# Antibody Recognition of a Loop-and-Tail Surface on a PDZ Domain-Containing Protein

The surface to be recognized here is chemically mixed. Two loops offer proline, an aromatic ring, leucine and small polar groups; a short helical stretch adds acidic side chains; and the end of the chain supplies another acid, more greasy side chains and a final phenylalanine. A binder must cover the nonpolar parts, answer the negative charges, and satisfy exposed polar backbone groups at the same time.

The target is a PDZ domain-containing protein from Schistosoma: MKESAESQYHRARLCHLKLWPNFSGYGFSLRTDSFKHEHKVENVEPLSPSESGGLLNEDIILMVNNKTVDRLSHTDVVKVIKERSDVELLVAQPKDLAYFRKFPDVISAAIKNPIRCETSEEVIYTF

The starting binder is an antibody Fv, a heavy-chain and a light-chain variable domain: VH: EVQLVQSGAEVKKPGASVKVSCKASGYGSSSRETHWVRQAPGQGLEWMGRINTYSGDTNYAQKFQGRVTMTRDTSISTAYMELSRLRSDDTAVYYCARNELLYWGQGTLVTVSS VL: QSVLTQPPSVSEAPRQRVTISCSGSSSNIGSNNVHWYQQLPGKAPKLLIYYNYKRLAGVSDRFSGSKSGTSASLAISGLQSEDEADYYCAALDKSLNAWVFGGGTKLTVL

Backbone model:
């Protein structure tokens, strides 16, 4: 009971980002720490597809399109993210990731049942 | 940080046209849209239209349809708004804005007087 | 004249709280997010609140926004003299296919 309630506070998020015709890219930067094998989200732009899709500064990217990225270079991750007009990012905040590492039995459930977020549709101006 | 720098103040006669420029510089603006908003002396904000600076597609407020033309030059990161057949009630400060009206230029005063 | 209706002015004493209302319709506030701008004399508008209630980075938590139905509200707590400005609400209007603004509210700190 207590462990179940605490695991609800520490969940991965699956952000489905979609490009908008009036915006270049998704509106975030990627910082790679090659020693830790981590790819971190930075500089989420206000009013961007990334913000709309639930991406947060300091998010650590665990998967891109359901594939782990810890062994990919910065360049390879960027290439996969830019491959299509949408992308699914499985992410976790550093504090949640630290919790998952402390309790390995929880990590599978958190990954299998993430909080889902999605970029909203962009308003299209017409006459 | 994004900076929008507009062309300087203009004095025009009725019937003339004015073209205001808006140059974007700096980092952090990925929006492809530039909006134009004006404000007459002592009055509120009035949206005039927008241009997608990548595609060139435009949408104008109905009030300005037929008098306003918005263009861009992507090689110098500059958008333009041209208002024709000016009249005295076109006297206003003209602003450019980007990212869903997040970043604003400093404004350009256009005075239309006989 | 303005599509969104705001009171022309509001006033309140320092350290107190004030609210500024914004009334629209189903085609604007009822369907789309509300944004709030502060305009100091002689300056361009500055975005404070977007998506109804989100504060832009660097904006004091004394500012808050809310939306209900076709109306929105900006609240400013702990009023300070530097809060004296004009405040505008804005939203997309899907019927006009345009951004629409309120007429503006002049805030005076007594």
């Amino acid at each position: 009971m207590k462990e179940s309630a605490e695991s609800q506070y520490h969940r991965a998020r699956l952000c489905h980002l979609k490009l908008w015709p009036n915006f270049s890219g998704y509106g975030f930067s990627l910082r790679t720490d090659s020693f830790k094998h981590e790819h971190k989200v930075e500089n989420v732009e206000p009013l961007s597809p990334s913000e709309s899709g639930g991406l947060l500064n300091e998010d650590i990217i665990l998967m891109v399109n359901n594939k782990t990225v810890d062994r990919l270079s910065h360049t390879d991750v960027v290439k996969v993210i830019k491959e299509r007009s949408d992308v699914e990012l499985l992410v976790a905040q550093p504090k949640d990731l630290a919790y998952f590492r402390k309790f390995p039995d929880v990590i599978s459930a958190a990954i299998k049942n993430p909080i889902r977020c999605e970029t909203s549709e962009e308003v299209i101006y017409t006459f | 940080e994004v900076q929008l720098v507009q062309s300087g103040a203009e004095v025009k006669k009725p019937g003339a046209s004015v073209k205001v420029s808006c140059k974007a510089s700096g980092y952090g603006s990925s929006s492809r849209e530039t909006h134009w908003v004006r404000q007459a002396p002592g009055q509120g904000l009035e949206w005039m239209g927008r241009i997608n600076t990548y595609s060139g597609d435009t949408n104008y407020a109905q009030k300005f349809q037929g008098r306003v033309t918005m263009t861009r030059d992507t090689s110098i990161s500059t958008a333009y708004m041209e208002l024709s057949r000016l009249r005295s009630d076109d006297t206003a400060v003209y602003y450019c804005a980007r990212n869903e009206l997040l970043y604003w230029g400093q404004g350009t005063l256009v005075t239309v007087s006989s | 004249q303005s599509v969104l209706t705001q009171p022309p002015s509001v006033s309140e004493a320092p350290r107190q709280r004030v609210t500024i209302s914004c009334s629209g319709s189903s085609s604007n506030i009822g369907s789309n997010n509300v944004h709030w701008y502060q305009q100091l004399p002689g300056k361009a508008p500055k975005l404070l609140i977007y998506y109804n209630y989100k504060r832009l980075a660097g904006v004091s938590d004394r500012f808050s926004g809310s939306k209900s139905g076709t109306s929105a509200s900006l609240a400013i707590s702990g009023l300070q003299s530097e809060d004296e400005a004009d405040y505008y609400c804005a939203a997309l209007d899907k019927s006009l296919n345009a951004w629409v603004f309120g007429g503006g509210t002049k805030l005076t700190v007594l």

Residues are numbered sequentially along each chain. The structures and effects described here come from a computational model; they are plausible, but no experiment has confirmed them.

In the starting model, the first heavy-chain loop lies along target residues Pro21 to Ser24. Heavy-chain Arg32 hydrogen-bonds to the backbone of target Pro21, and heavy-chain Ser30 pairs with target Ser24, backbone to backbone. Heavy-chain Leu102 and light-chain Leu56 cover target Pro46, while light-chain Tyr50 and Tyr51 sit on target Leu47. Light-chain Leu92, Asn97 and Trp99 face the target's tail. In each section, "the parent" is the best design so far.

## Heavy-chain S31H with heavy-chain L102M

What this pair of edits does to binding, according to the model, is strengthen it. In the parent, heavy-chain Ser31 makes only marginal contact with target Asn22 and Phe23. His31 covers target Phe23 and Leu47, and its side chain hydrogen-bonds to the backbone of target Pro46. Met102 keeps the contact with target Pro46 and adds Leu47. The larger side chains probably help by covering more nonpolar surface, but the edits arrive together, so neither can claim the gain. Both carry forward into the new parent.

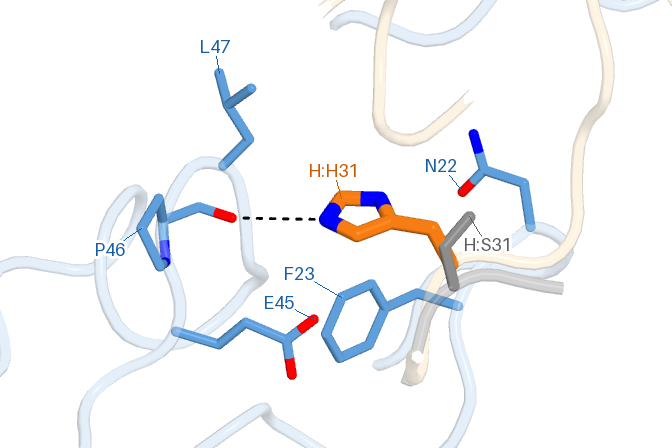
Heavy-chain S31H beside target Asn22, Phe23, Glu45, Pro46 and Leu47, with the old side chain in gray, the new one in orange and the target's residues in blue. Dashes in these pictures mark polar contacts in a single prediction; the discussion ignores those that don't recur across predictions.

## Heavy-chain S29H

The S29H mutant is predicted to engage the target less strongly than the parent does. Heavy-chain Ser29, in the first heavy-chain loop, hydrogen-bonds to target Glu45 in the parent. His29 holds no lasting contact with the target, and neighboring Ser30 loses its packing against target Ser24. The lost polar contact with an acid is a likely reason. The parent keeps Ser29.

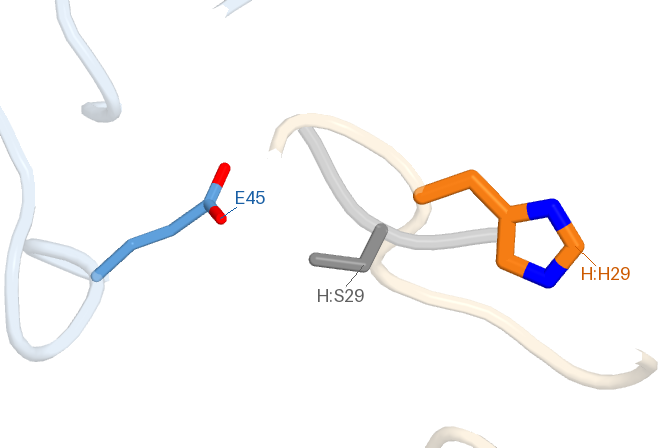
Heavy-chain S29H beside target Glu45.

## Heavy-chain R32E

Given R32E, the mutant is expected to fall short of the parent in binding the target. Heavy-chain Arg32 reaches the backbone of target Pro21 with its side chain and packs against target Asn22, Phe23 and Ser24. Glu32 keeps the backbone pairing with Asn22 and some packing on Asn22 and Phe23, but loses the Pro21 hydrogen bond and the Ser24 contact. The missing side-chain hydrogen bond plausibly accounts for the drop. Arg32 stays in the parent.

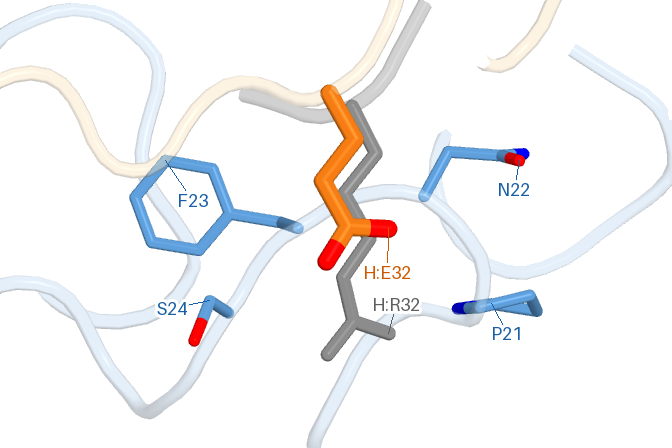
Heavy-chain R32E beside target Pro21, Asn22, Phe23 and Ser24.

## Light-chain N32K with light-chain N97W

The N32K and N97W double mutant should bind the target about as well as the parent, by the model's estimate. Light-chain Asn32 has no lasting contact in the parent, whereas Lys32 lies against target Glu122. Light-chain Asn97 trades its contact with target Tyr125 for Trp97 packing on Thr126 and Phe127. The contacts do not explain why these additions bring no net benefit. Neither edit is carried forward.

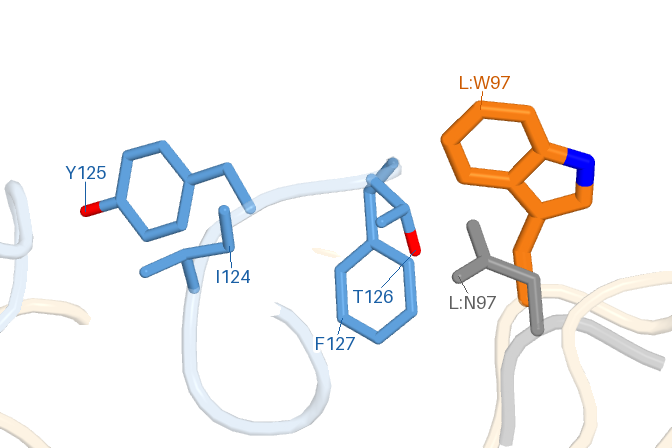
Light-chain N97W beside target Ile124, Tyr125, Thr126 and Phe127.

## Heavy-chain N52M with light-chain L92V

What this pair does to predicted binding is weaken it severely. In the parent, the side chain of heavy-chain Asn52 hydrogen-bonds to the backbone of target Pro21, while light-chain Leu92 only grazes target Val123. The model finds no dependable placement for the mutant, so its new contacts cannot be read. Methionine cannot replace asparagine's polar hydrogen bond, which may contribute, but the two edits are not separated. The parent stands.

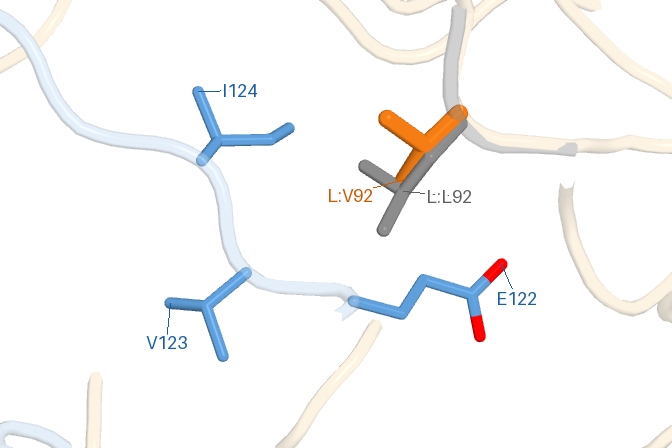
Light-chain L92V, laid onto the parent's pose, beside target Glu122, Val123 and Ile124.

## Heavy-chain N59T with light-chain Y50W

The N59T and Y50W double mutant is predicted to engage the target far less strongly than the parent does. Heavy-chain Asn59 packs against target Tyr125. Light-chain Tyr50 covers target Leu47 and Glu51 and also hydrogen-bonds to Glu51. Again the model offers no trustworthy pose for the mutant. Tryptophan is bulkier than tyrosine and lacks its hydroxyl, a possible source of trouble, though N59T could equally be involved. Both original residues remain.

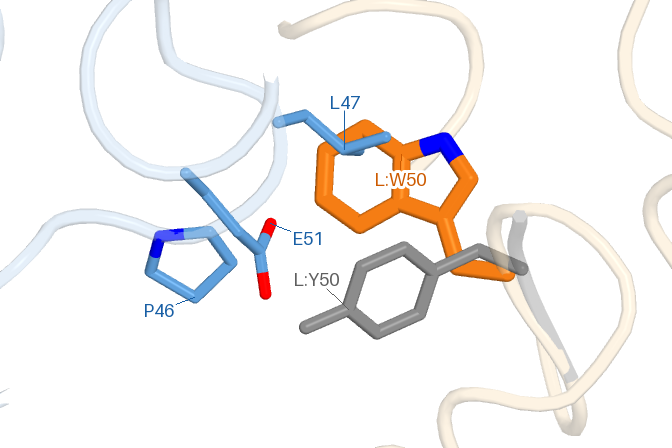
Light-chain Y50W, laid onto the parent's pose, beside target Pro46, Leu47 and Glu51.

## Heavy-chain R50V with heavy-chain N59Y

Given R50V and N59Y, the mutant is expected to roughly equal the parent in binding the target. Heavy-chain Arg50 makes slight contact with target Tyr125; Val50 packs on both Tyr125 and Phe127. Meanwhile Asn59 gives up its packing on Tyr125, and Tyr59 only skims Thr126 and Phe127. Heavy-chain Asp57 gains a contact with Phe127. Gains and losses along the tail may simply offset each other. The parent is unchanged.

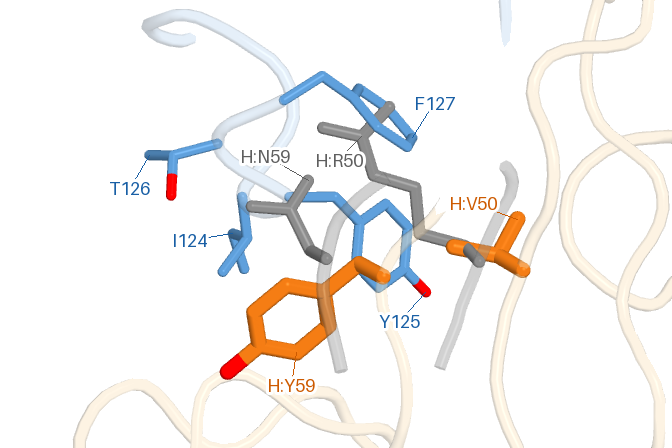
Heavy-chain R50V and N59Y beside target Ile124, Tyr125, Thr126 and Phe127.

## Light-chain K54Y with light-chain L92I

The K54Y and L92I double mutant should bind the target much less tightly than the parent, the model suggests. Light-chain Lys54 forms a salt bridge with target Glu51; Tyr54 still packs there but cannot supply the positive charge. Ile92 touches target Val123 and Ile124 more fully than Leu92 does. Elsewhere, heavy-chain Arg32 loses its Pro21 hydrogen bond and heavy-chain Asn59 leaves Tyr125. Losing the salt bridge may matter, but the edits are not isolated. Neither is kept.

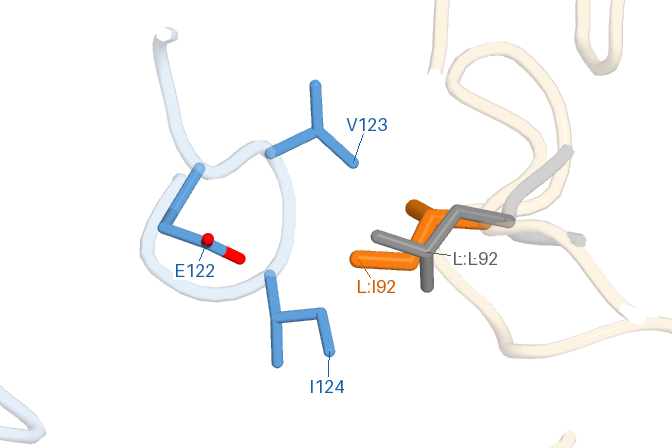
Light-chain L92I beside target Glu122, Val123 and Ile124.

## Heavy-chain R32I with light-chain L92N

What this pair does to binding, in the model's view, is weaken it. Heavy-chain Ile32 retains the backbone pairing and packing with target Asn22, but not the hydrogen bond to Pro21 or the contacts with Phe23 and Ser24. Light-chain Asn92 merely brushes target Ile124, much as Leu92 brushes Val123. The lost Arg32 contacts are a reasonable suspect, though this mutant alone cannot settle it. The parent is retained.

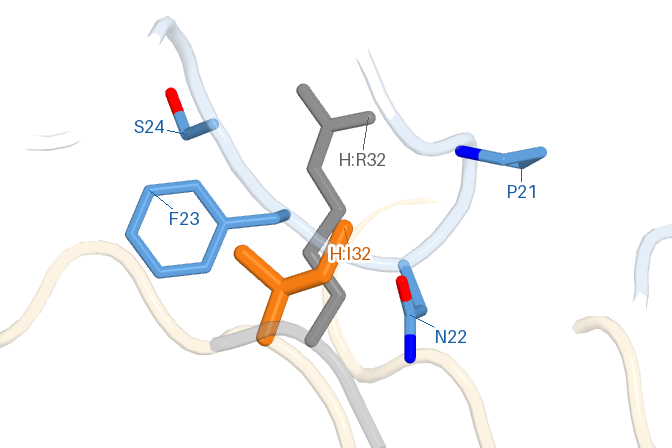
Heavy-chain R32I, from the mutant that also carries light-chain L92N, beside target Pro21, Asn22, Phe23 and Ser24.

## Heavy-chain R32I alone

The R32I mutant is predicted to engage the target less strongly than the parent does. With light-chain Leu92 restored, Ile32 packs only on target Asn22; even the backbone pairing there is gone. So R32I is enough by itself to lower predicted binding. Like Glu32, Ile32 lacks the side-chain hydrogen bond to Pro21, a shared loss that fits both results. Arg32 remains in place.

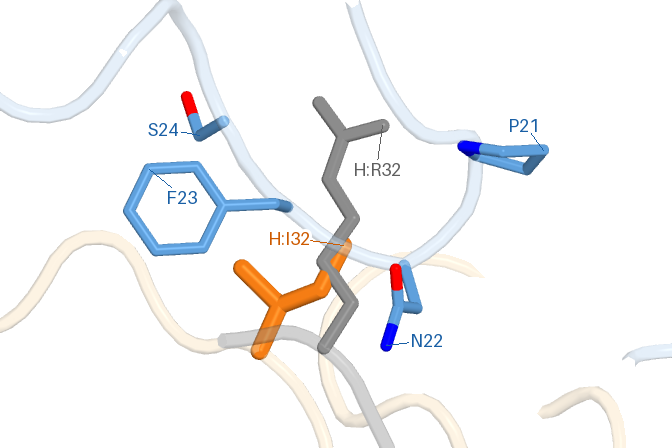
Heavy-chain R32I as a single edit beside target Pro21, Asn22, Phe23 and Ser24.

## Light-chain L92R

Given L92R, the mutant is expected to surpass the parent in binding the target by a wide margin. Light-chain Leu92, in the third light-chain loop, barely meets target Val123. Arg92 packs on Glu122, Val123, Thr126 and Phe127, and its side chain hydrogen-bonds to the backbone of Thr126. Heavy-chain His35, Trp47 and Arg50 now pack on Phe127 as well. A long, positively charged side chain suits a tail that offers both an acid and nonpolar surface. The gain comes despite the loss of the Arg32 bond to Pro21 and the Lys54 salt bridge to Glu51. Arg92 joins the parent.

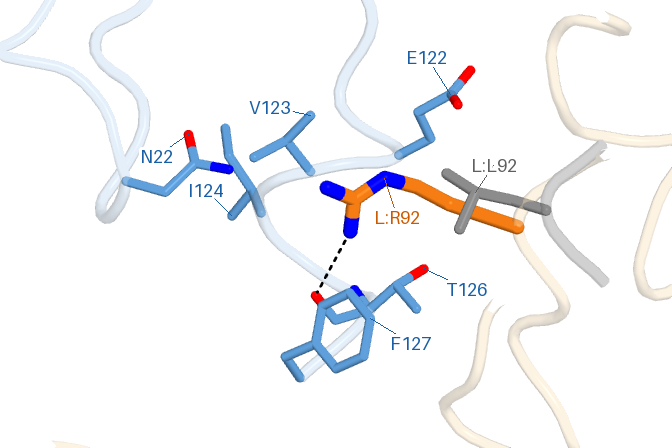
Light-chain L92R beside target Asn22, Glu122, Val123, Ile124, Thr126 and Phe127.

## Heavy-chain N99I

The N99I mutant should bind the target less tightly than the parent, as modelled. Heavy-chain Asn99, in the third heavy-chain loop, lightly touches target Leu47, and Ile99 packs on it properly. Yet heavy-chain Glu100 loses its hydrogen bond to target Asn22, and heavy-chain Asn52 swaps its bond to the Pro21 backbone for one to Asn22. Disturbed polar contacts nearby may outweigh the added greasy one. Asn99 stays.

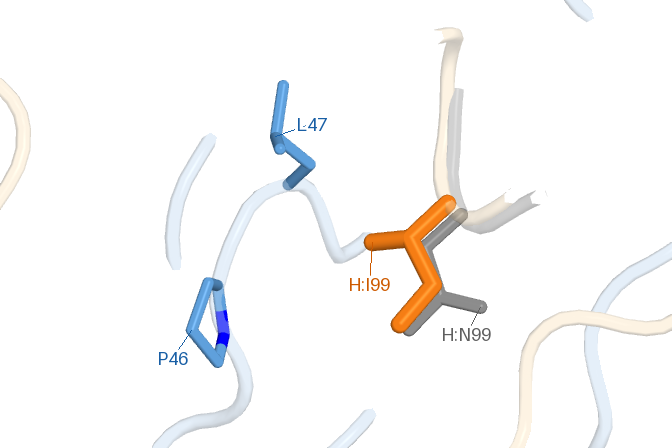
Heavy-chain N99I beside target Pro46 and Leu47.

## Heavy-chain S30G

What S30G does to predicted binding is leave it about as is. Heavy-chain Ser30 packs on target Phe23 and Ser24, and its side chain hydrogen-bonds to Glu45. Gly30 has no side chain to do either, but its backbone still pairs with Ser24 and now hydrogen-bonds to Glu45. The surviving backbone contacts probably soften the loss. The parent keeps Ser30.

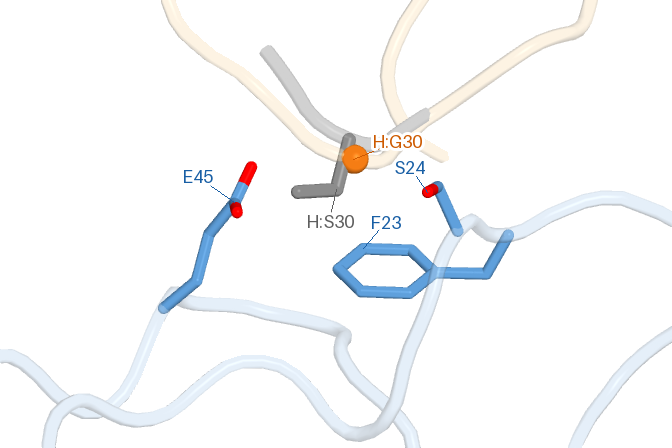
Heavy-chain S30G beside target Phe23, Ser24 and Glu45.

## Heavy-chain R32I with light-chain R92Y

The R32I and R92Y double mutant is predicted to engage the target far less strongly than the parent does. Tyr92 holds no lasting contact with the target, so Arg92's packing and its hydrogen bond to Thr126 vanish, along with the Phe127 contacts of heavy-chain His35, Trp47 and Asn59. Ile32 keeps the pairing with Asn22 and packs on Phe23. Losing Arg92's charge and reach is the likelier cause, but the edits come together. The parent carries on unaltered.

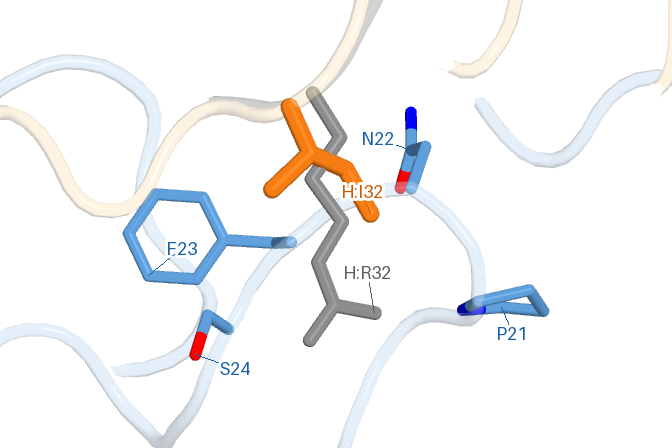
Heavy-chain R32I, from the mutant that also carries light-chain R92Y, beside target Pro21, Asn22, Phe23 and Ser24.

## Heavy-chain S30L with heavy-chain R32L

Given S30L and R32L, the mutant is expected to about equal the parent in binding the target. Leu30 packs on target Phe23 and Glu45 and keeps the backbone pairing with Ser24, though the side-chain hydrogen bond to Glu45 is lost. Leu32 keeps its pairing with Asn22 and its packing on Asn22 and Phe23, dropping only Ser24. Most of the loop's contacts survive, which fits the small change. Neither edit is adopted.

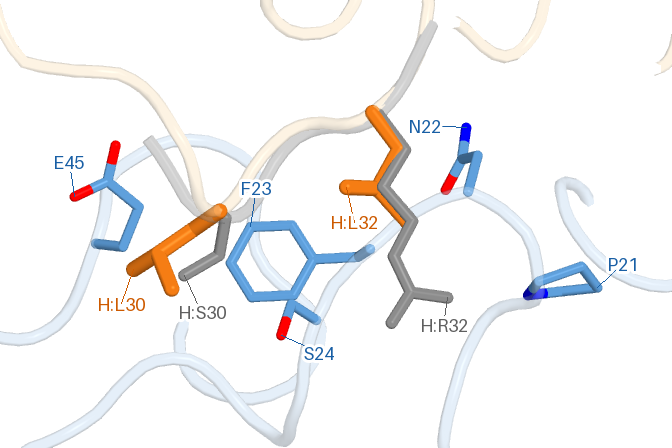
Heavy-chain S30L and R32L beside target Pro21, Asn22, Phe23, Ser24 and Glu45.

## Heavy-chain R32L alone

The R32L mutant should bind the target about as well as the parent, by prediction. Leu32 makes the same contacts as in the double mutant. In this parent, Arg32 no longer bonds to the Pro21 backbone, so leucine has less to lose than glutamate or isoleucine had in the earlier one. That may explain the tolerance. Arg32 is kept.

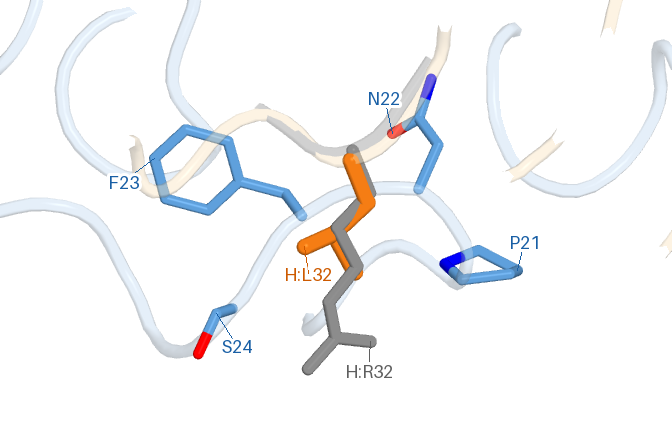
Heavy-chain R32L as a single edit beside target Pro21, Asn22, Phe23 and Ser24.

## Light-chain Y51K

What Y51K does to binding, the model predicts, is weaken it drastically. Light-chain Tyr51 packs on target Leu47, Glu51 and Ser52; Lys51 only grazes all three. Light-chain Asn32 and Asn33 also lose contacts with Glu122, and heavy-chain Asn52 loses its bond to Pro21. Lysine's charge could suit Glu51, but it lacks tyrosine's broad aromatic face, a likely reason for the loss. Tyr51 remains.

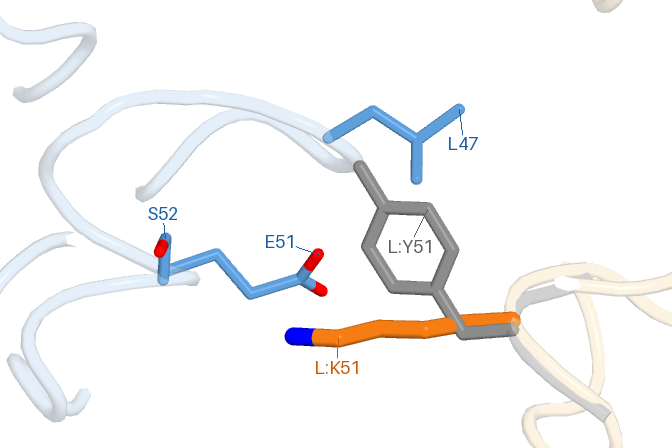
Light-chain Y51K beside target Leu47, Glu51 and Ser52, with the old binder laid onto the new pose.

## The final design

The best design carries heavy-chain S31H and L102M and light-chain L92R, and is predicted to bind far more strongly than the starting antibody: VH: EVQLVQSGAEVKKPGASVKVSCKASGYGSSHRETHWVRQAPGQGLEWMGRINTYSGDTNYAQKFQGRVTMTRDTSISTAYMELSRLRSDDTAVYYCARNELMYWGQGTLVTVSS VL: QSVLTQPPSVSEAPRQRVTISCSGSSSNIGSNNVHWYQQLPGKAPKLLIYYNYKRLAGVSDRFSGSKSGTSASLAISGLQSEDEADYYCAARDKSLNAWVFGGGTKLTVL

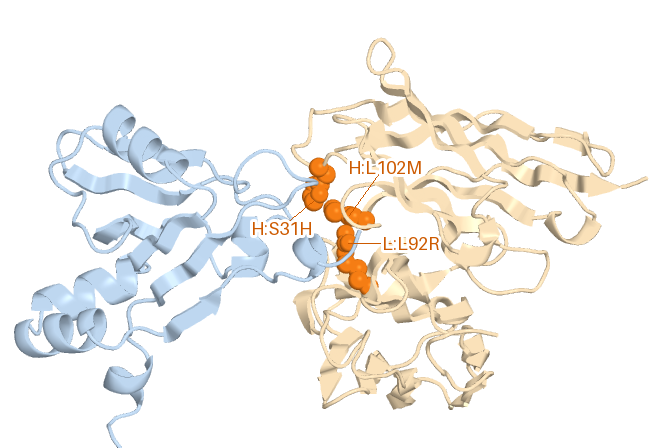
The whole final complex, with the target in pale blue, the binder in pale orange, and the side chains that differ from the start, at heavy-chain 31 and 102 and light-chain 92, as orange spheres.

## What this target wants from a binder

At the target's tail, the predictions favor a long, positively charged side chain at light-chain 92, where arginine can meet Glu122, the Thr126 backbone and Phe127 together. Small or uncharged replacements there never do well, though all were tried alongside other edits. Heavy-chain His35, Trp47 and Arg50 complete the setting around Phe127.

Over target Leu47 and Glu51, the predictions favor an aromatic residue at light-chain 51; lysine is a poor substitute. Tyrosine at light-chain 50 also looks worth keeping, with less certainty. Against Pro46 and Leu47, histidine at heavy-chain 31 and methionine at heavy-chain 102 are favored as a pair.

Along target Pro21 to Glu45, small polar serine is favored at heavy-chain 29, while heavy-chain 30 tolerates change as long as its backbone still pairs with Ser24. Heavy-chain 32 depends on context: arginine matters while it holds the Pro21 backbone, and leucine serves about as well once that bond is gone. Asparagine is favored at heavy-chain 99, and probably at 52.

The broader caution is to avoid buying one greasy contact at the expense of the polar network around it. Extra contact alone does not ensure stronger predicted binding.